Designing a minibinder against ribonuclease VapC

The target is a VapC ribonuclease from Chloroflexota, or possibly one domain of it.

Target sequence: MRVLLNATFVIDYLRAEPAAVQRWRELISSGDEPLLTEIVVCEVRAGVAPIAMDGFLRFIRPIELIQPGPDAALLAGEWRAEARGRGVTLGLADALIAAAAHAVGATVLTRNVRDFSLTPVAVAAY

Starting binder, 66 residues: SSSSEEREERRRRIRRVLRLQEEVRELLEEIKAAGDDGNPEERKELLKQLAQVEKELAEAEAELEQ

Structure prediction before any mutation:
Amino acid sequence: MRVLLNATFVIDYLRAEPAAVQRWRELISSGDEPLLTEIVVCEVRAGVAPIAMDGFLRFIRPIELIQPGPDAALLAGEWRAEARGRGVTLGLADALIAAAAHAVGATVLTRNVRDFSLTPVAVAAY
Amino acid sequence: SSSSEEREERRRRIRRVLRLQEEVRELLEEIKAAGDDGNPEERKELLKQLAQVEKELAEAEAELEQ
């Protein structure tokens, strides 16, 4: 299974939150393929303290960075327009993350499945 | 095809790096526990194991980058 790591998961893992550590261990043992986007890297980096920087960089280094391109961006925009028509805001980052996962058939791994409920993307909590 | 084989080889290299990173994390927890228990000989042995796994991790990281 291909699993796109949302920023909440990466942050929780780097803080050694038990649920995130256990989910990561399961991902490794199952042979699932972890993925990142530049958007997630950016969001996580913004909160990384200097003492945690080496651990962060080492964690993301082996993980494939996907860049789904303009078709995924158009799809994210479509989902944002649909949400706006319902009087609800779908954030730019969440829309792009969801579209990237959708384009490659990946499940989004997140602390808050509700953040993606306005999109058809496959989502899993930990 | 050869591009399919290249992708599969890269996936194996990634899995090896991820596994070795998890081994380091587990050893660090064991080292902490041995220190908390006042077991300096166990701690010393675990530090030797950590050094070996970190060497293997560095090699695996270098292979992935090639």
């Amino acid at each position: 299974m291909r699993v796109l790591l949302n920023a909440t998961f990466v942050i929780d893992y780097l803080r050694a939150e038990p649920a995130a550590v256990q989910r990561w261990r399961e991902l490794i043992s199952s042979g699932d393929e972890p993925l990142l986007t530049e958007i997630v890297v950016c969001e996580v980096r913004a909160g990384v303290a200097p003492i945690a920087m080496d651990g962060f960089l080492r964690f993301i280094r082996p993980i494939e960075l996907i860049q789904p391109g303009p078709d995924a961006a158009l799809l994210a925009g479509e989902w944002r327009a649909e949400a706006r028509g319902r009087g609800v805001t779908l954030g730019l980052a969440d829309a792009l993350i969801a579209a990237a996962a959708h384009a490659v058939g990946a499940t989004v791994l997140t602390r808050n499945v509700r953040d993606f409920s306005l999109t058809p993307v496959a989502v899993a909590a930990y | 095809s050869s591009s399919s084989e290249e992708r599969e080889e890269r996936r194996r290299r990634i899995r090896r790096v991820l596994r070795l990173q998890e081994e380091v994390r587990e050893l660090l927890e064991e080292i902490k526990a041995a220190g908390d228990d006042g077991n300096p000989e166990e701690r010393k042995e675990l530090l030797k194991q950590l050094a070996q796994v970190e060497k293997e991790l560095a090699e695996a990281e270098a292979e992935l980058e090639q």

The site combined a hydrophobic patch (target Trp24, Ile28, Pro34 and Pro62) with flanking helical arginines, including Arg25 and Arg58. The binder met it mainly with helix 1, supported by helix 2. All structures and outcomes here were predicted computationally, and no binding was measured. Each mutant was built on and compared with the incumbent, the best design so far. Substitutions always refer to the binder.

1. Arg25→Tyr replaced a helix 1 residue lying close to the like charge of target Arg25. Predicted binding was far weaker, with no reliable placement on the target. Any relief of repulsion was apparently outweighed, perhaps because a rigid ring fitted poorly.

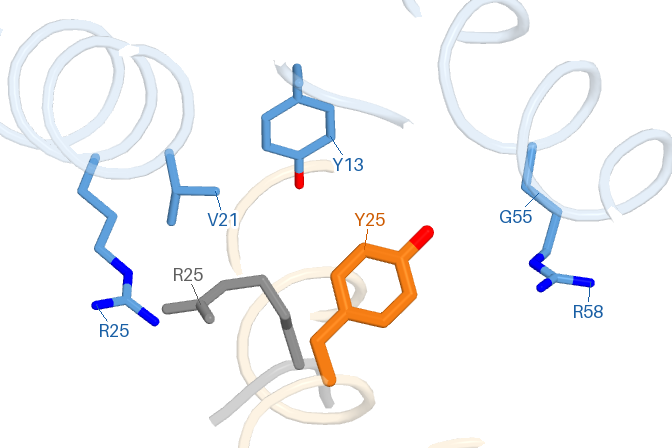
Arg25→Tyr near target Tyr13, Val21, Arg25 and Arg58, with the old side chain gray, the new one orange and target residues blue. Throughout, dashed lines are the polar contacts of just the one model drawn; only those that persist from model to model count as bonds in the text.

2. Leu18→Asn and Gln21→His altered two helix 1 residues: the leucine rested on all four hydrophobic patch residues, and the glutamine hydrogen-bonded to the backbone of target Arg58. The pair was predicted to diminish binding sharply, leaving the docking uncertain. Asparagine probably suited the greasy patch badly, though histidine may have contributed.

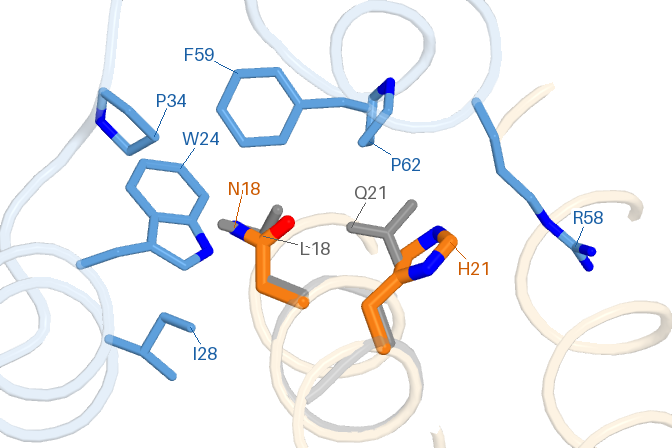
Leu18→Asn and Gln21→His, overlaid on the earlier pose, with target Trp24, Ile28, Pro34, Arg58 and Pro62.

3. Gln21→Glu changed that backbone-bonding residue alone. The mutant badly underperformed in silico and had no dependable binding mode. A carboxylate cannot donate a hydrogen bond, and its charge may have been unwelcome beside the target's backbone oxygens.

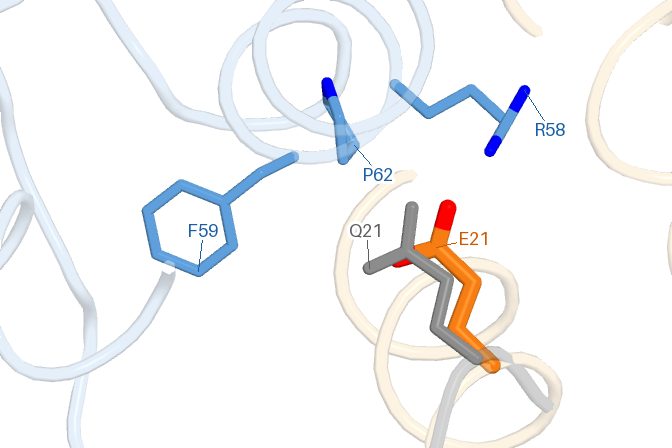
Gln21→Glu beside target Arg58, Phe59 and Pro62.

4. Leu18→Thr and Arg25→Lys replaced the residue covering the hydrophobic patch and the one near target Arg25. Together they were predicted to destabilize the complex severely, and no clear arrangement emerged. Short, polar threonine plausibly left the patch uncovered, but its effect was not isolated.

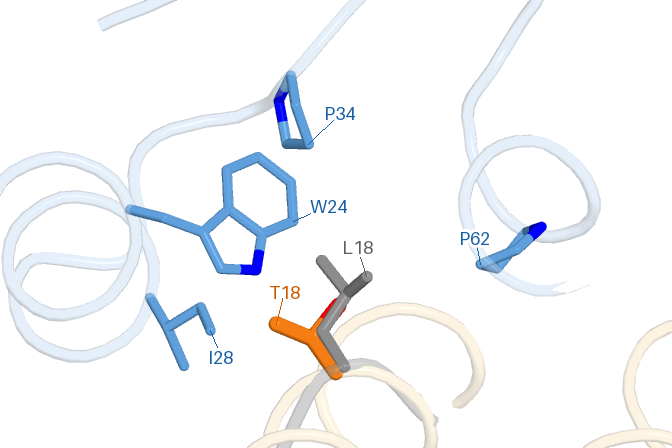
Leu18→Thr, overlaid on the earlier pose, with target Trp24, Ile28, Pro34 and Pro62.

5. Arg25→Tyr, beside target Arg25, was combined with Leu64→Val, where helix 2 touched target Pro62. Predicted binding was much weaker, without a trustworthy orientation. Tyrosine alone had done the same, so little could be learned about valine.

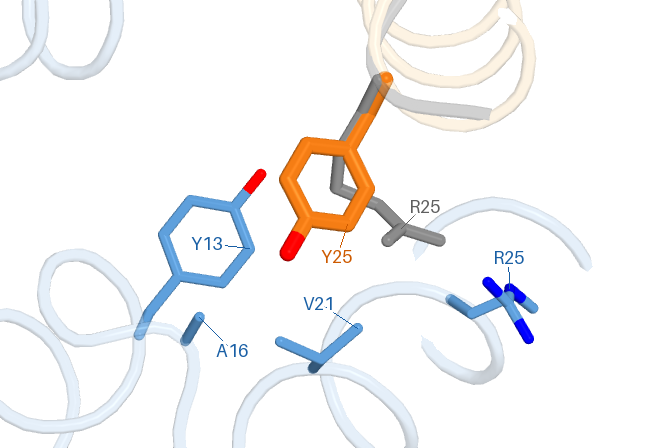
Arg25→Tyr, overlaid on the earlier pose, with target Tyr13, Ala16, Val21 and Arg25.

6. Glu61→Phe replaced a helix 2 residue with no consistent target contact. It was predicted to boost binding, and the mutant became the incumbent. The ring lay against target Arg61 and Pro62, probably extending the buried surface over the proline ring and the arginine's hydrocarbon stem.

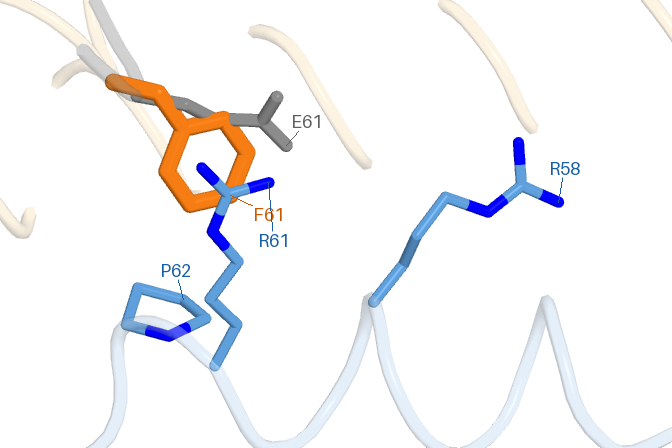
Glu61→Phe with target Arg58, Arg61 and Pro62.

7. Glu22→Arg and Arg25→Phe changed helix 1 residues that now leaned on the target's Arg25 and Ile28, and on its Tyr13, respectively. This mutant underperformed heavily in silico and could not be placed reliably. Likely liabilities were a new positive charge facing target Arg25 and another ring at position 25.

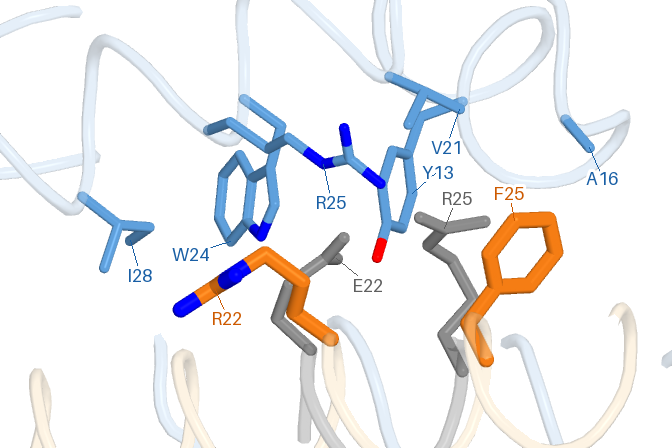
Glu22→Arg and Arg25→Phe near target Tyr13, Trp24, Arg25 and Ile28.

8. Arg19→Ser shortened a helix 1 side chain resting on target Ile28. Predicted binding was essentially unchanged, and the incumbent stayed. Serine only grazed Ile28, suggesting that this contact mattered little.

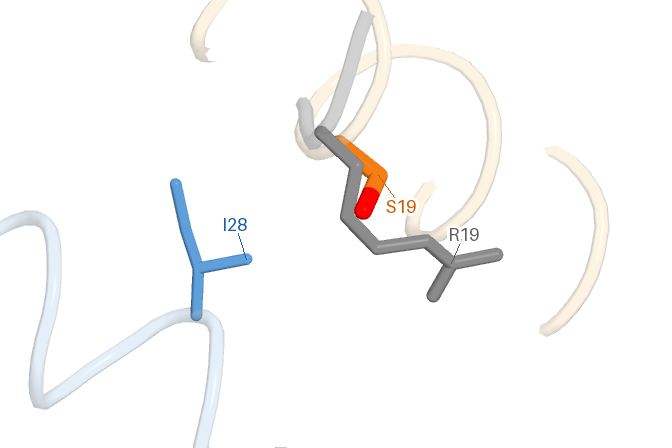
Arg19→Ser beside target Ile28.

9. Leu18→Met and Glu22→Asp replaced the residue on the hydrophobic patch and its neighbour against target Arg25 and Ile28. The pair was predicted to stabilize the complex and was carried forward. Methionine kept Trp24, Ile28 and Pro34 but gave up Pro62, while aspartate formed a hydrogen bond to target Tyr13 and a salt bridge with target Arg25. Binder Gln21, Leu57 and Phe61 also gained packing on target Arg58. A flexible hydrophobe and a shorter acid may have seated the helices better, though neither could be credited alone.

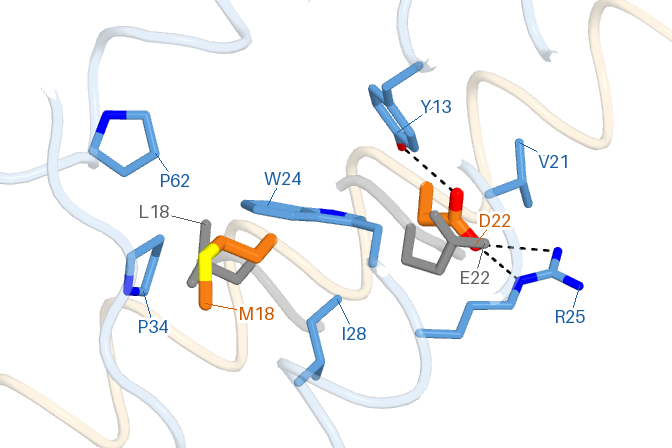
Leu18→Met and Glu22→Asp with target Tyr13, Trp24, Arg25, Ile28, Pro34 and Pro62.

10. Arg25→Ala removed a side chain touching target Tyr13 and Val21, and Phe61→Ala removed the ring on target Arg58, Arg61 and Pro62. Predicted binding became far weaker. The binder docked differently, with Ala25 on target Arg58 and Ala61 on target Ala16 and Val21. Losing both large side chains probably left too little to fix its orientation.

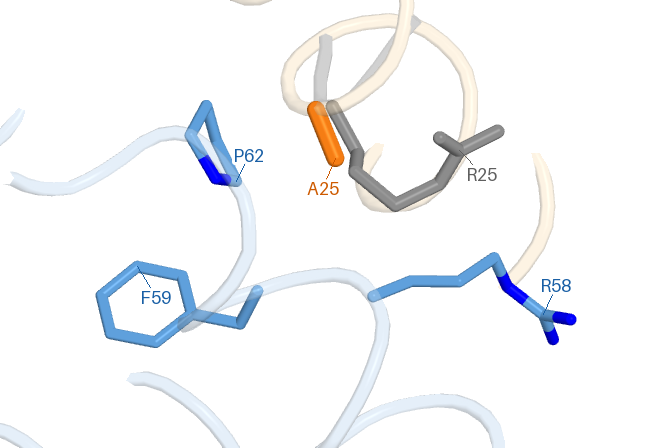
Arg25→Ala, with the old binder overlaid on the new pose, near target Arg58, Phe59 and Pro62.

11. Arg25→Lys and Leu64→Met made conservative changes to the residues against target Tyr13 and Val21, and target Pro62, respectively. They were predicted to diminish binding greatly, and the docking was unresolved. Both lysine mutants had now fared poorly, hinting that positive charge was not what position 25 supplied, although each carried a second substitution.

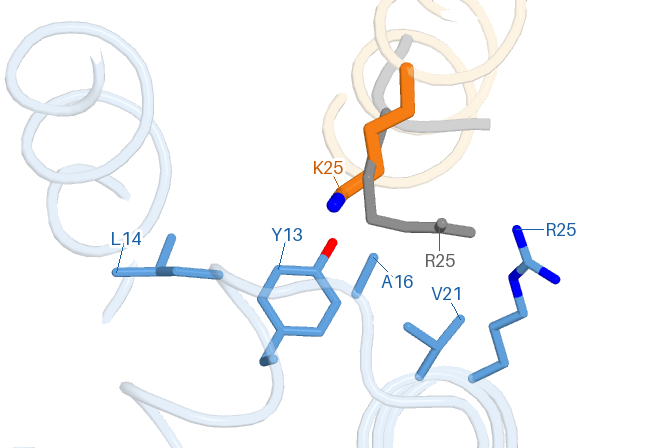
Arg25→Lys near target Tyr13, Ala16, Val21 and Arg25.

12. Arg11→Lys changed a helix 1 residue that packed and formed a salt bridge with Glu33, on a target strand. The mutant performed about equally in silico and was not kept. Lysine preserved both interactions, so either cation seemed adequate, although binder Gln21 lost its packing on target Arg58.

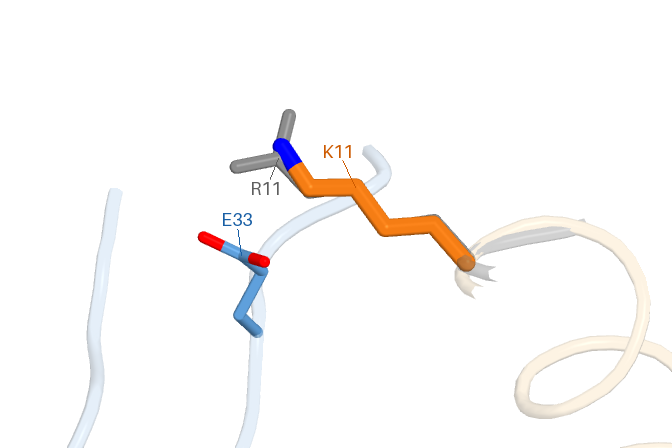
Arg11→Lys beside target Glu33.

13. Gln21→Ser and Glu26→Asn replaced the residue that packed on and hydrogen-bonded to target Arg58, and a salt-bridge partner of target Arg25. Predicted binding was stronger, making this the incumbent. Serine kept the packing without the hydrogen bond, asparagine merely brushed target Arg25, and binder Arg25 gained a hydrogen bond to target Tyr13. Binder Glu54 and Phe61 lost their contacts with target Arg58. These changes did not clearly explain the gain, but suggested that glutamate at 21 had suffered more from its charge than from a missing bond.

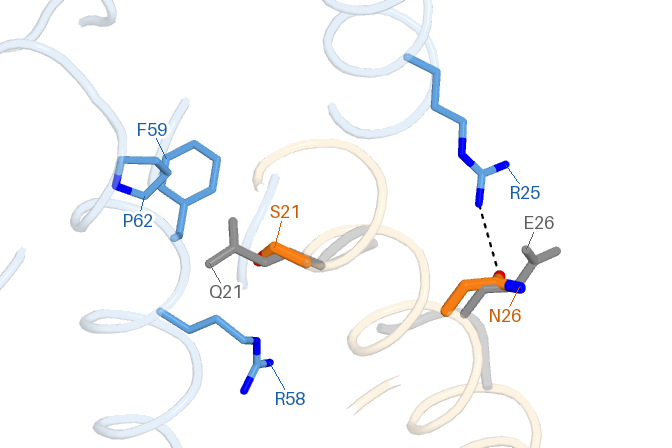
Gln21→Ser and Glu26→Asn with target Arg25, Arg58, Phe59 and Pro62.

14. Ile14→Trp and Leu28→Asp altered helix 1 residues that only skimmed target Pro62 and Arg58, respectively. The mutant was predicted to destabilize the complex substantially. Tryptophan reached target Pro34 and hydrogen-bonded to the Pro62 backbone, while aspartate remained marginal. Despite other new contacts, binder Met18 lost target Pro34, Ser21 lost Arg58, and Asp22 lost Trp24. The bulky ring may have displaced the helix, or aspartate may have weakened the binder's fold.

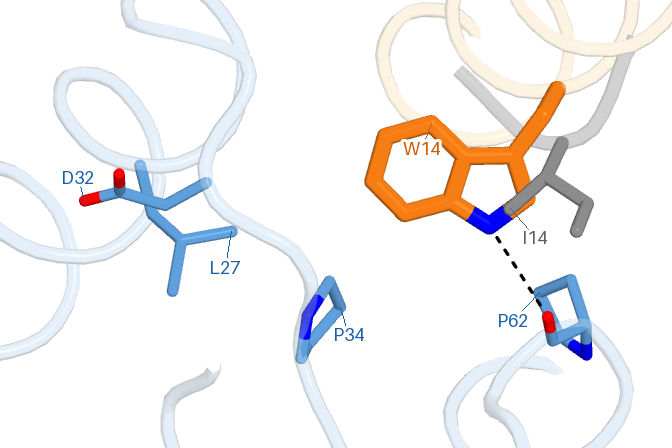
Ile14→Trp with target Leu27, Asp32, Pro34 and Pro62.

15. Met18→Asn and Glu65→Asp replaced the residue on target Trp24, Ile28 and Pro34, and a helix 2 salt-bridge partner of target Arg61. The result was much weaker predicted binding, with no credible docking. Every polar replacement at 18 had accompanied a steep loss, implicating the hydrophobic patch, though the shortened acid could also have mattered.

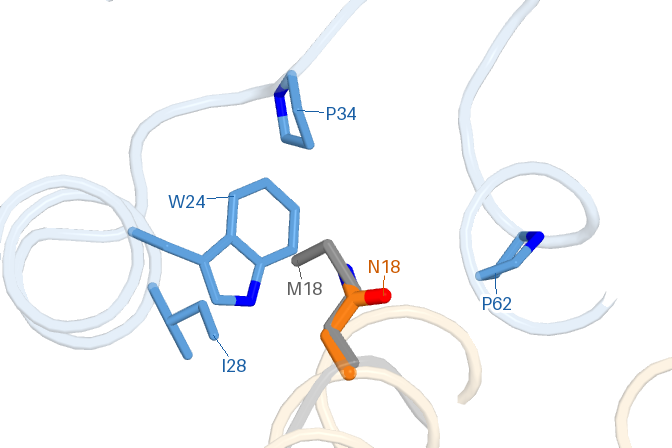
Met18→Asn with target Trp24, Ile28, Pro34 and Pro62.

16. Arg11→Lys was applied to the newer incumbent, whose arginine scarcely reached target Glu33. Predicted binding held level, and the substitution was not retained. Lysine packed on Glu33 and formed a salt bridge, which apparently added little at this edge of the site.

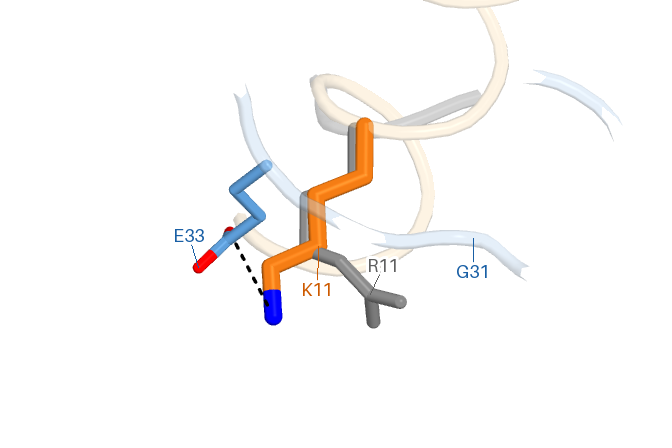
Arg11→Lys near target Gly31 and Glu33.

17. Ile14→Val trimmed a residue grazing target Pro62, while Arg25→Gln replaced one that hydrogen-bonded to target Tyr13 and packed on it and Val21. The mutant roughly matched the incumbent in silico and did not replace it. Valine stayed peripheral, glutamine hydrogen-bonded to target Arg58 instead, and binder Asp22 gained packing on target Arg25. The new bond and reduced repulsion may have offset the lost contacts.

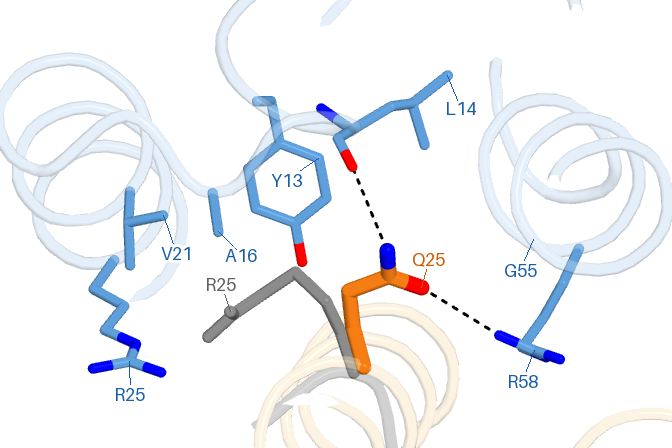
Arg25→Gln with target Tyr13, Val21, Arg25 and Arg58.

The best design was mutant 13, carrying Leu18→Met, Gln21→Ser, Glu22→Asp, Glu26→Asn and Glu61→Phe. It had a confidently modelled interface and far stronger predicted binding than the starting binder.

Final sequence: SSSSEEREERRRRIRRVMRLSDEVRNLLEEIKAAGDDGNPEERKELLKQLAQVEKELAEAFAELEQ

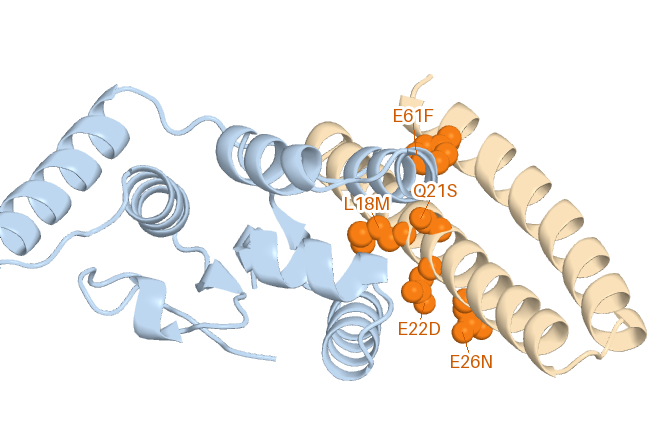
The final complex, with the target pale blue, the binder pale orange and side chains differing from the start as orange spheres.

The predictions favored a hydrophobic side chain at binder position 18, methionine or leucine, over target Trp24, Ile28 and Pro34. They favored phenylalanine at 61 against target Arg61 and Pro62, with binder Val17 and Leu64 also covering that proline. On the polar side, they favored an acid at 22 facing target Arg25, with aspartate also reaching Tyr13, and a neutral polar residue at 21 against target Arg58. Position 25 accepted arginine or, in one paired mutant, glutamine, both long hydrogen-bond donors. Positions 11 and 19 appeared tolerant.

The clearest substitutions to avoid were glutamate at 21 and tyrosine at 25, each sharply unfavorable alone in the models. Paired mutants also argued, less directly, against polar residues at 18, arginine at 22, lysine, phenylalanine or alanine at 25, and tryptophan at 14 combined with aspartate at 28.